The target was a putative pre-16S rRNA nuclease from bacteria, possibly a single domain of it.

Target sequence: MIKYLGIDYGLAHIGLATSEHTLATPLPSLYNDSTVFLRLTSIVREQGITHIVCGIPEGTLAPKVIQFAEELESIAGLKVVLTPETLSSQEAKHKLHEARASLAKKKNDHAYAACLILEDYLELNNVVY

Starting binder sequence: DLEKLMRELEKLAKLGSRLYEKAENATTPEEEKKFLRKAIKYKERALEILKEILERMKRSGDSDKEERKLYKYAAKKAAKEIEFLKKLLKQ

This is the structural model for those sequences.
Amino acid sequence: MIKYLGIDYGLAHIGLATSEHTLATPLPSLYNDSTVFLRLTSIVREQGITHIVCGIPEGTLAPKVIQFAEELESIAGLKVVLTPETLSSQEAKHKLHEARASLAKKKNDHAYAACLILEDYLELNNVVY
Amino acid sequence: DLEKLMRELEKLAKLGSRLYEKAENATTPEEEKKFLRKAIKYKERALEILKEILERMKRSGDSDKEERKLYKYAAKKAAKEIEFLKKLLKQ
Repeated sequence: MIKYLGIDYGLAHIGLATSEHTLATPLPSLYNDSTVFLRLTSIVREQGITHIVCGIPEGTLAPKVIQFAEELESIAGLKVVLTPETLSSQEAKHKLHEARASLAKKKNDHAYAACLILEDYLELNNVVY
Repeated sequence: DLEKLMRELEKLAKLGSRLYEKAENATTPEEEKKFLRKAIKYKERALEILKEILERMKRSGDSDKEERKLYKYAAKKAAKEIEFLKKLLKQ
């Protein structure tokens, strides 16, 4: 059974979403802390993830996302596909910054961005279940 | 047992990270330092749990080699994370 994990990488938070075909469902976001890979490997196992997609922005954050993806591949044993962030996902991140949101809202917006990243990837690649 | 330690690790790491985020959003230096001290306390406890998990994996002798590497990596990053927070507290 194919199941995707979508990831929105942030310096403080990791947004997560899953999908089996076209629509993504948000998962609770993670803190990007020393235990993040422990938490990600548990999620991969518990959710039955077979494919991982991670958004990659342009600019100075990109090298960190690349390093994150390489570490995750090594630890989870699954390939991590890096997909360019769309205007929709970039707009969601911009609104989070602009709003100076509460801690809960910031985590929720990262999960929303992860959904957009995953849905855009699946749409562009014409994934069939 | 090992699963109880892993659940406690998750709880302590989350709490420490939440407190650090509150420090980043603090409105005064006094409030920031208060949250930093608390964050360090919980992250140090989380590191102690990580070390205990690794010790139990060593004693068992039949733990997964890849799982041991994952926890060693987490402990190394946790130690660096704590060092960073302590430097922030001194500023």

All structures and binding effects described here were predicted by computation, not measured.

After N25L/A78W, the predicted affinity was far lower than that of the starting design. Binder Asn25, in helix 1, had only grazed target Leu103, and binder Ala78, in helix 3, had only grazed target Ser34. The variant could not be placed reliably on the target. Tryptophan may have been too bulky beside Ser34, but the two substitutions could not be judged separately.

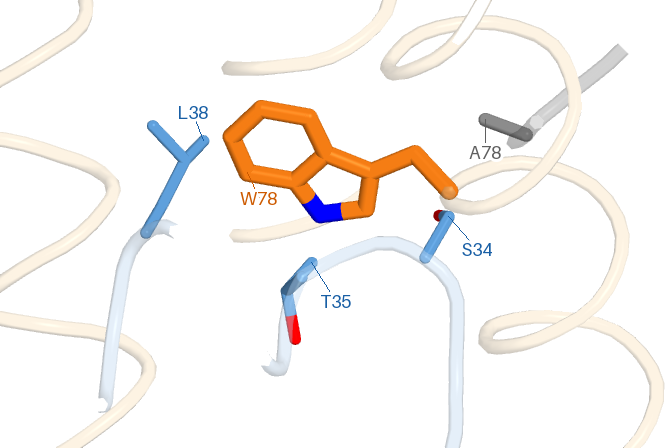
A78W beside target Ser34, Thr35 and Leu38, with the old side chain in gray, the new one in orange and target residues in blue. The close-ups each come from a single predicted structure, whose polar contacts are dashed; the description keeps to bonds found in a majority of the models.

In silico, S17L sharply lowered affinity. Binder Ser17, in helix 1, had rested against target Tyr31 and hydrogen-bonded to target Asp33, whereas the leucine variant had no convincing binding mode. Leucine cannot donate that bond, and it probably pushed a larger, nonpolar group against the carboxylate.

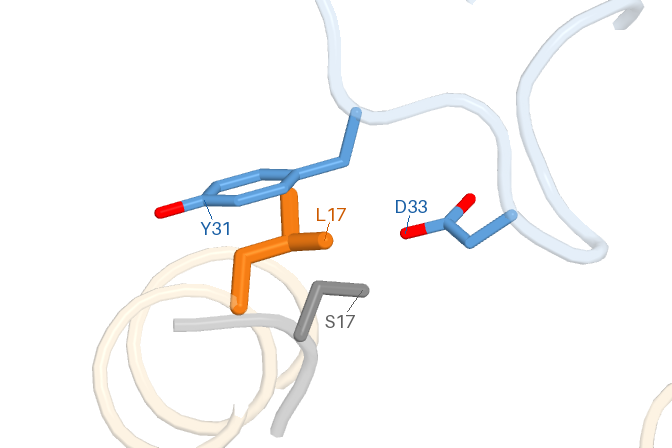
S17L with target Tyr31 and Asp33.

K22L/A74R seemed, in the prediction, to hurt binding badly. Binder Lys22, in helix 1, had made only glancing contact with target Leu103, while binder Ala74, in helix 3, had sat against target Leu38. No dependable complex emerged. A long, charged arginine in a space suited to a methyl group was a plausible cause, though K22L could have contributed.

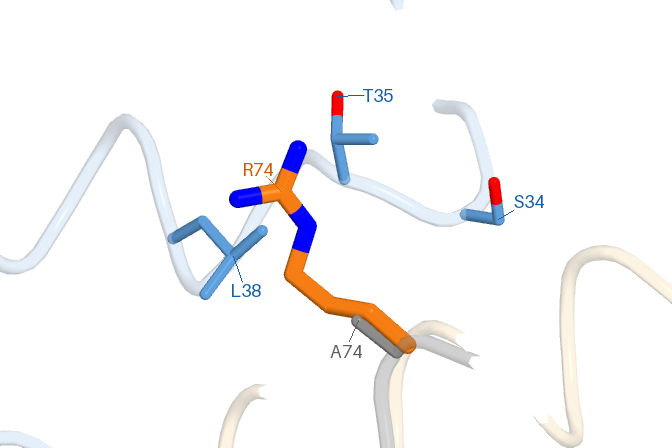
A74R with target Ser34, Thr35 and Leu38.

The A78N variant underperformed the starting design in predicted binding. Where alanine had scarcely reached target Ser34, asparagine formed a hydrogen bond to it, but binder Glu81, one helical turn away, lost its own bond to that serine. The substitution appeared to trade one partner for another, perhaps at the cost of crowding the target's loop.

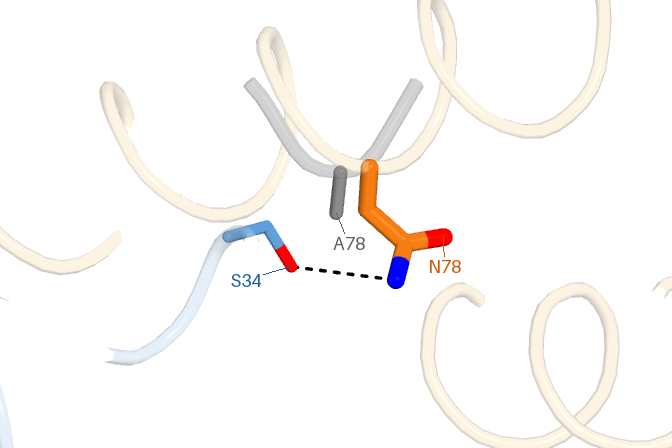
A78N with target Ser34.

With K77R, the computed affinity stayed about the same. Binder Lys77, in helix 3, had lain against target Ser34. Arginine kept that contact, reached target Phe37 and hydrogen-bonded to the backbone of target Asp33. The position seemed to accept either long, basic side chain, but the extra contacts brought no evident advantage, and lysine was kept.

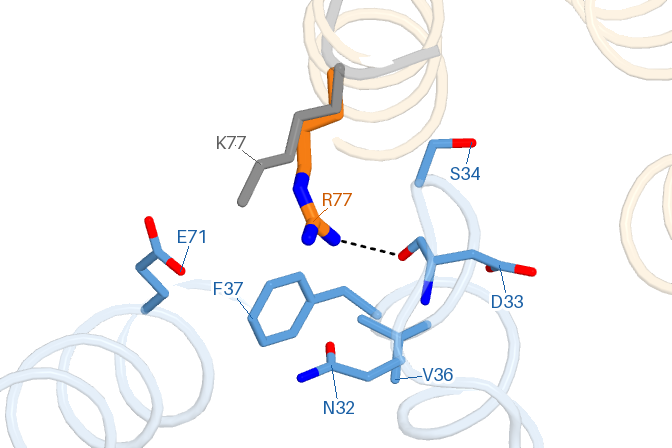
K77R with target residues including Asp33, Ser34 and Phe37.

The modelling indicated that A74Q should greatly reduce affinity. With glutamine replacing the alanine that had touched target Leu38, the binder no longer settled into a credible position. Because this substitution was made alone and added no charge, it suggested that a longer polar side chain was enough to disrupt this close approach to the target helix.

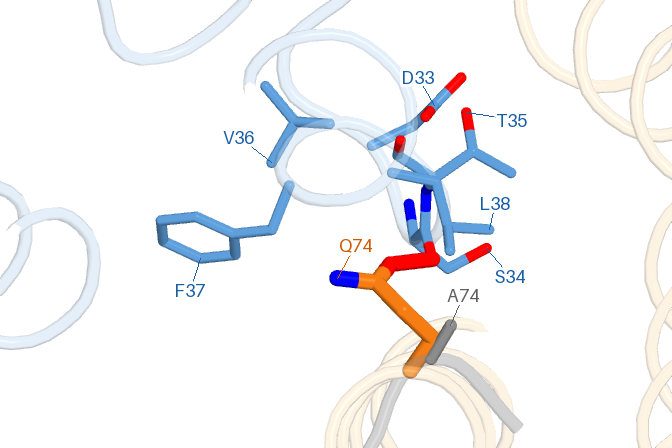
A74Q with target residues including Ser34, Phe37 and Leu38.

S17D/Y71N looked very damaging to predicted binding. Binder Ser17 had contacted target Tyr31 and Asp33, and binder Tyr71, in helix 3, had leaned on target Leu38. The variant's placement was too uncertain to assign new contacts. Aspartate would face another negative charge at Asp33, and asparagine would offer Leu38 much less nonpolar surface, so either could have been responsible.

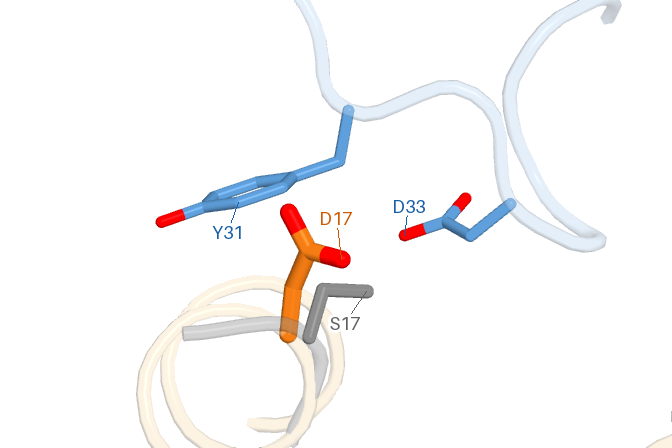
S17D with target Tyr31 and Asp33.

Against the starting design, A74E/E81K fell far short in the calculations and gave no trustworthy complex. It put a carboxylate where binder Ala74 had met target Leu38, and reversed the charge of binder Glu81, the helix 3 residue that had hydrogen-bonded to target Ser34. Lysine cannot accept a hydrogen bond as glutamate does, but the share of the loss due to each substitution was unresolved.

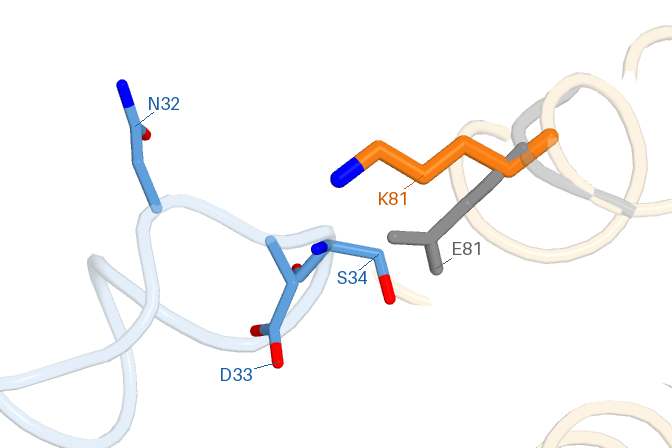
E81K with target Asn32, Asp33 and Ser34.

After L70H, the expected affinity was lower. Binder Leu70, in helix 3, had nestled among target Phe37, Leu38, Thr41 and Ile75. Histidine kept Thr41 and Ile75 and hydrogen-bonded to the Ile75 backbone, but lost Phe37 and Leu38. Binder Ala13 also came away from target Thr35. A polar ring apparently suited this largely hydrophobic patch less well than leucine, even with the added bond.

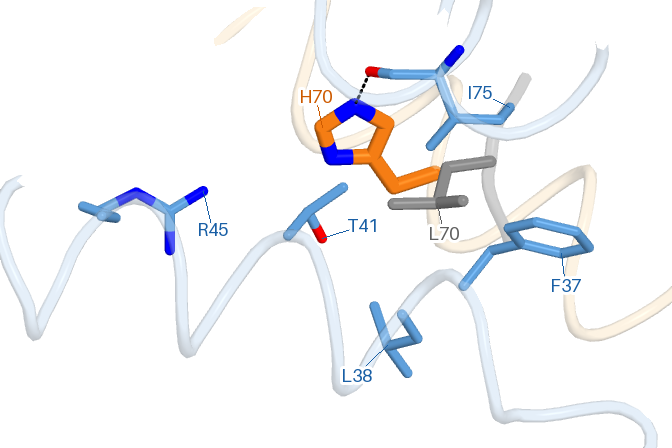
L70H with target residues including Phe37, Leu38, Thr41 and Ile75.

In silico, L9F raised affinity. Binder Leu9, in helix 1, had only brushed target Thr35 and Leu38, whereas phenylalanine lay against target Ser34 and Thr35. The larger ring probably filled space that leucine had left open. Elsewhere, binder Lys69 gained a hydrogen bond to target Ser74, and binder Lys77 gained packing and a hydrogen bond with target Asn32. Packing was lost between binder Glu10 and target Arg39, binder Ala13 and target Thr35, and binder Tyr73 and target Phe37, so the benefit may have involved a shift of the whole interface. L9F was carried forward as the best design so far.

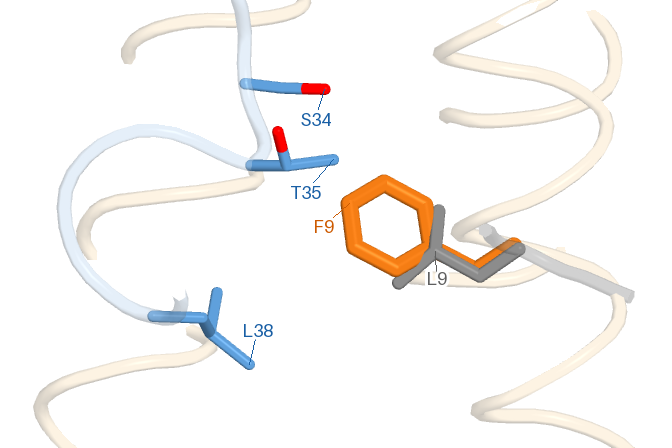
L9F with target Ser34, Thr35 and Leu38.

S17D, added to the L9F design, seemed to weaken modelled binding severely. Serine had still been touching target Tyr31 and bonding to target Asp33, and with aspartate no reliable arrangement was found. S17D was therefore disruptive without Y71N, probably because it replaced a hydrogen-bond donor with a charge that repelled Asp33.

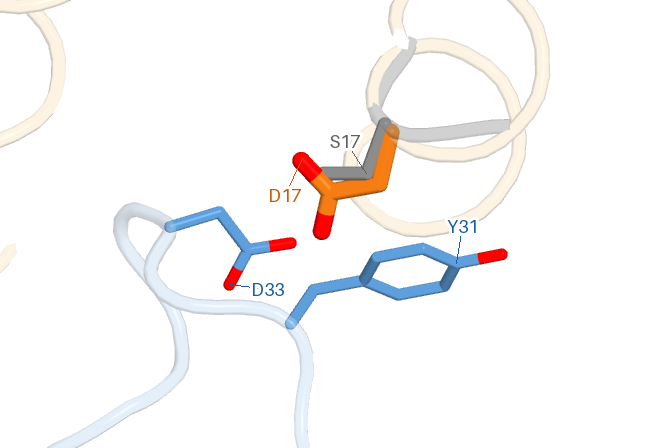
S17D with target Tyr31 and Asp33.

The A74E variant trailed the best design so far by a wide margin in predicted binding, and its position on the target was uncertain. In the L9F design, binder Ala74 had made only light contact with target Ser34 and Leu38. That light contact evidently did not mean spare room: arginine, glutamine and glutamate variants had all lost a defined complex, which pointed to size or polarity more than the sign of the charge.

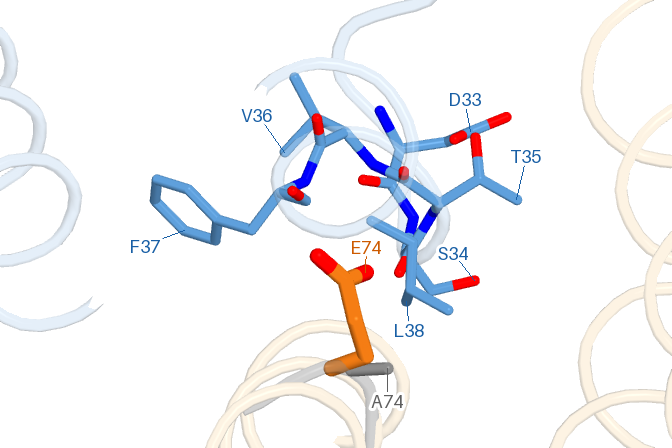
A74E with target residues including Ser34, Phe37 and Leu38.

With E81A, the computed affinity dropped steeply. Binder Glu81 had lain against target Asp33 and hydrogen-bonded to the backbone of target Ser34, while alanine made no lasting contact. Binder Lys14 picked up target Tyr31 and binder Tyr73 regained target Phe37, but these did not compensate. Glutamate's length and ability to accept a hydrogen bond likely helped hold this end of helix 3 against the target loop.

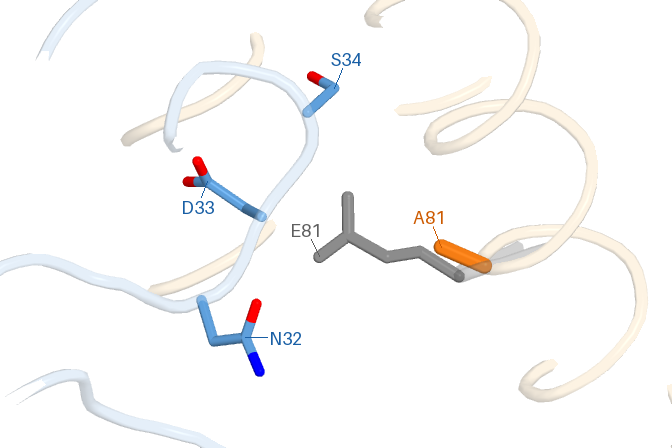
E81A with target Asn32, Asp33 and Ser34.

The modelling indicated that E24A/A78E should lower affinity. In binder helix 1, Glu24 had just reached target Ala12, and alanine had no stable contact. The new binder Glu78 touched and hydrogen-bonded to target Ser34, but binder Glu81 lost its bond to that residue's backbone. Binder Glu10 also lost a salt bridge with target Arg39, while binder Tyr73 regained target Phe37. The echo of A78N suggested that polar residues at position 78 compete with Glu81, although E24A could have played a part.

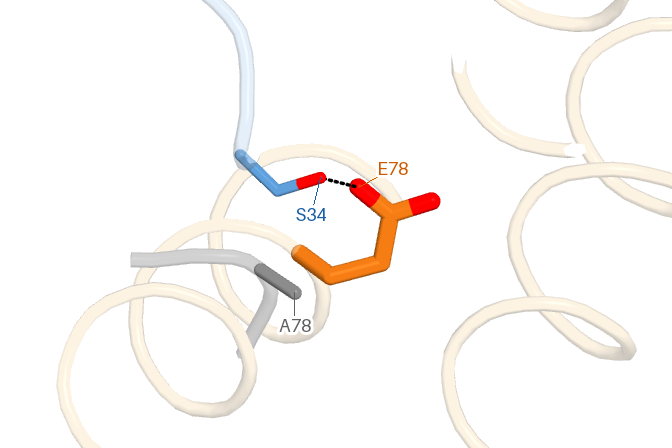
A78E with target Ser34.

S17V/L70F appeared to hurt predicted binding greatly, leaving no well-defined complex. Valine removed the hydroxyl through which binder Ser17 had bonded to target Asp33, beside target Tyr31. Phenylalanine put a larger, rigid ring where binder Leu70 had fitted against target Phe37, Leu38 and Ile75. The earlier Ser17 variants made valine a likely contributor, so the effect of L70F alone remained unknown.

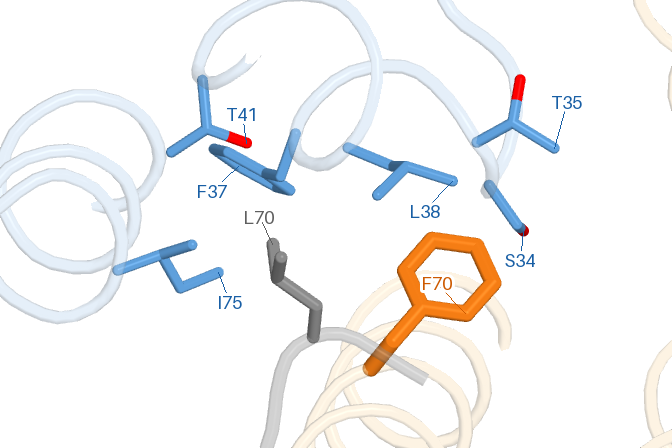
L70F with target residues including Phe37, Leu38 and Ile75.

In computed binding, L70H/E81S stood well below the best design so far. Binder His70 touched target Leu38, Thr41 and Ile75 but lacked leucine's contact with target Phe37. Binder Ser81 kept neither of glutamate's contacts with target Asp33 and Ser34, presumably because it was too short. Both changes agreed with the earlier losses from L70H and E81A, and a hydroxyl did not appear to stand in for glutamate.

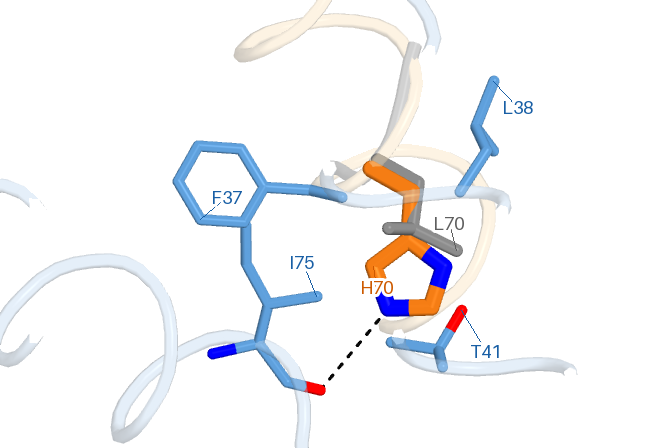
L70H with target Phe37, Leu38, Thr41 and Ile75.

After D1S/Y73I, the predicted affinity was higher. At the binder's N-terminus, neither Asp1 nor Ser1 made sustained contact with the target. In helix 3, binder Tyr73 had rested on target Glu71 and Ile75, whereas isoleucine sat against target Phe37. The salt bridge from binder Glu10 to target Arg39 was lost. A compact hydrophobic side chain beside Phe37 was the more obvious explanation, but Y73I was never tested alone, and tyrosine had also reached Phe37 in weaker variants. Both substitutions joined L9F in the best design so far.

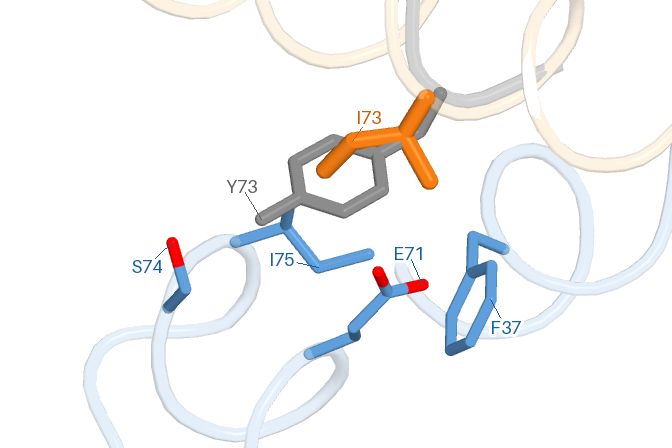
Y73I with target Phe37, Glu71, Ser74 and Ile75.

In silico, K41A/R56V left affinity essentially unchanged. Binder Lys41 and Arg56 both lay in helix 2, and neither they nor their replacements made persistent contact with the target. Removing these two positive charges away from the interface seemed to matter little, and the substitutions were not kept.

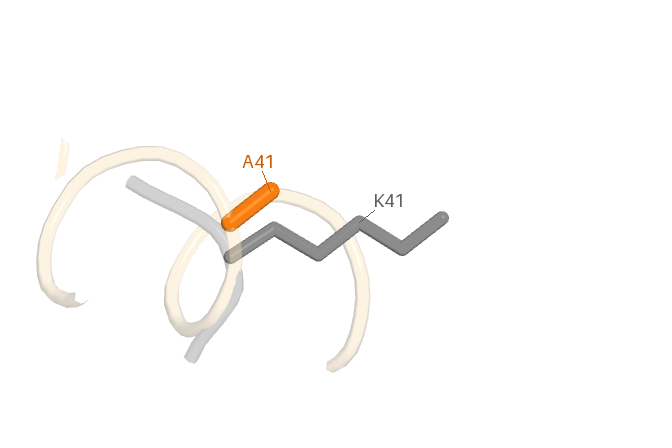
K41A, with no target residue close enough to be drawn.

The best design overall carried D1S/L9F/Y73I. It was predicted to bind better than the starting design, with a confidently modelled interface.

Final binder sequence: SLEKLMREFEKLAKLGSRLYEKAENATTPEEEKKFLRKAIKYKERALEILKEILERMKRSGDSDKEERKLYKIAAKKAAKEIEFLKKLLKQ

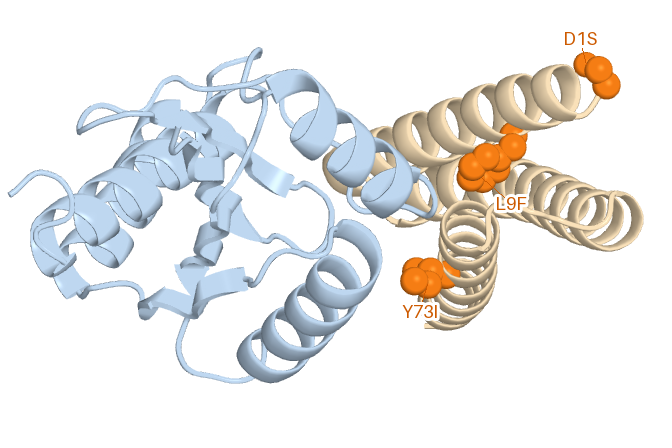
The whole final complex, with the target in pale blue, the binder in pale orange and the side chains that differ from the start as orange spheres.

Taken together, the predictions favored hydrophobic side chains against the target helix running from Thr35 to Thr41. In the final design, binder Phe9 covered target Ser34, Thr35 and Leu38, and binder Leu70 met target Phe37, Leu38, Thr41 and Ile75. Binder Tyr71 and Ile73 flanked that leucine, on target Leu38 and Phe37 respectively. Phenylalanine was preferred to leucine at position 9 and leucine to histidine at position 70, while the support for Ile73 came only from a paired substitution.

Along the target loop from Tyr31 to Ser34, the predictions favored polar side chains of the right length: a small hydroxyl at binder position 17 to bond with target Asp33, a long basic residue at 77, and glutamate at 81, although the final model showed Glu81 only resting against Asp33. Binder Arg18 on target Tyr31, and the hydrogen bonds from binder Glu21 to target His13 and Tyr31 and from binder Lys69 to target Ser74, also formed part of the interface but were never varied. The predictions favored keeping alanine at binder positions 74 and 78, and avoiding acidic or aliphatic replacements for Ser17, shortening of Glu81, and new hydrogen bonds that came at the expense of existing bonds or hydrophobic packing.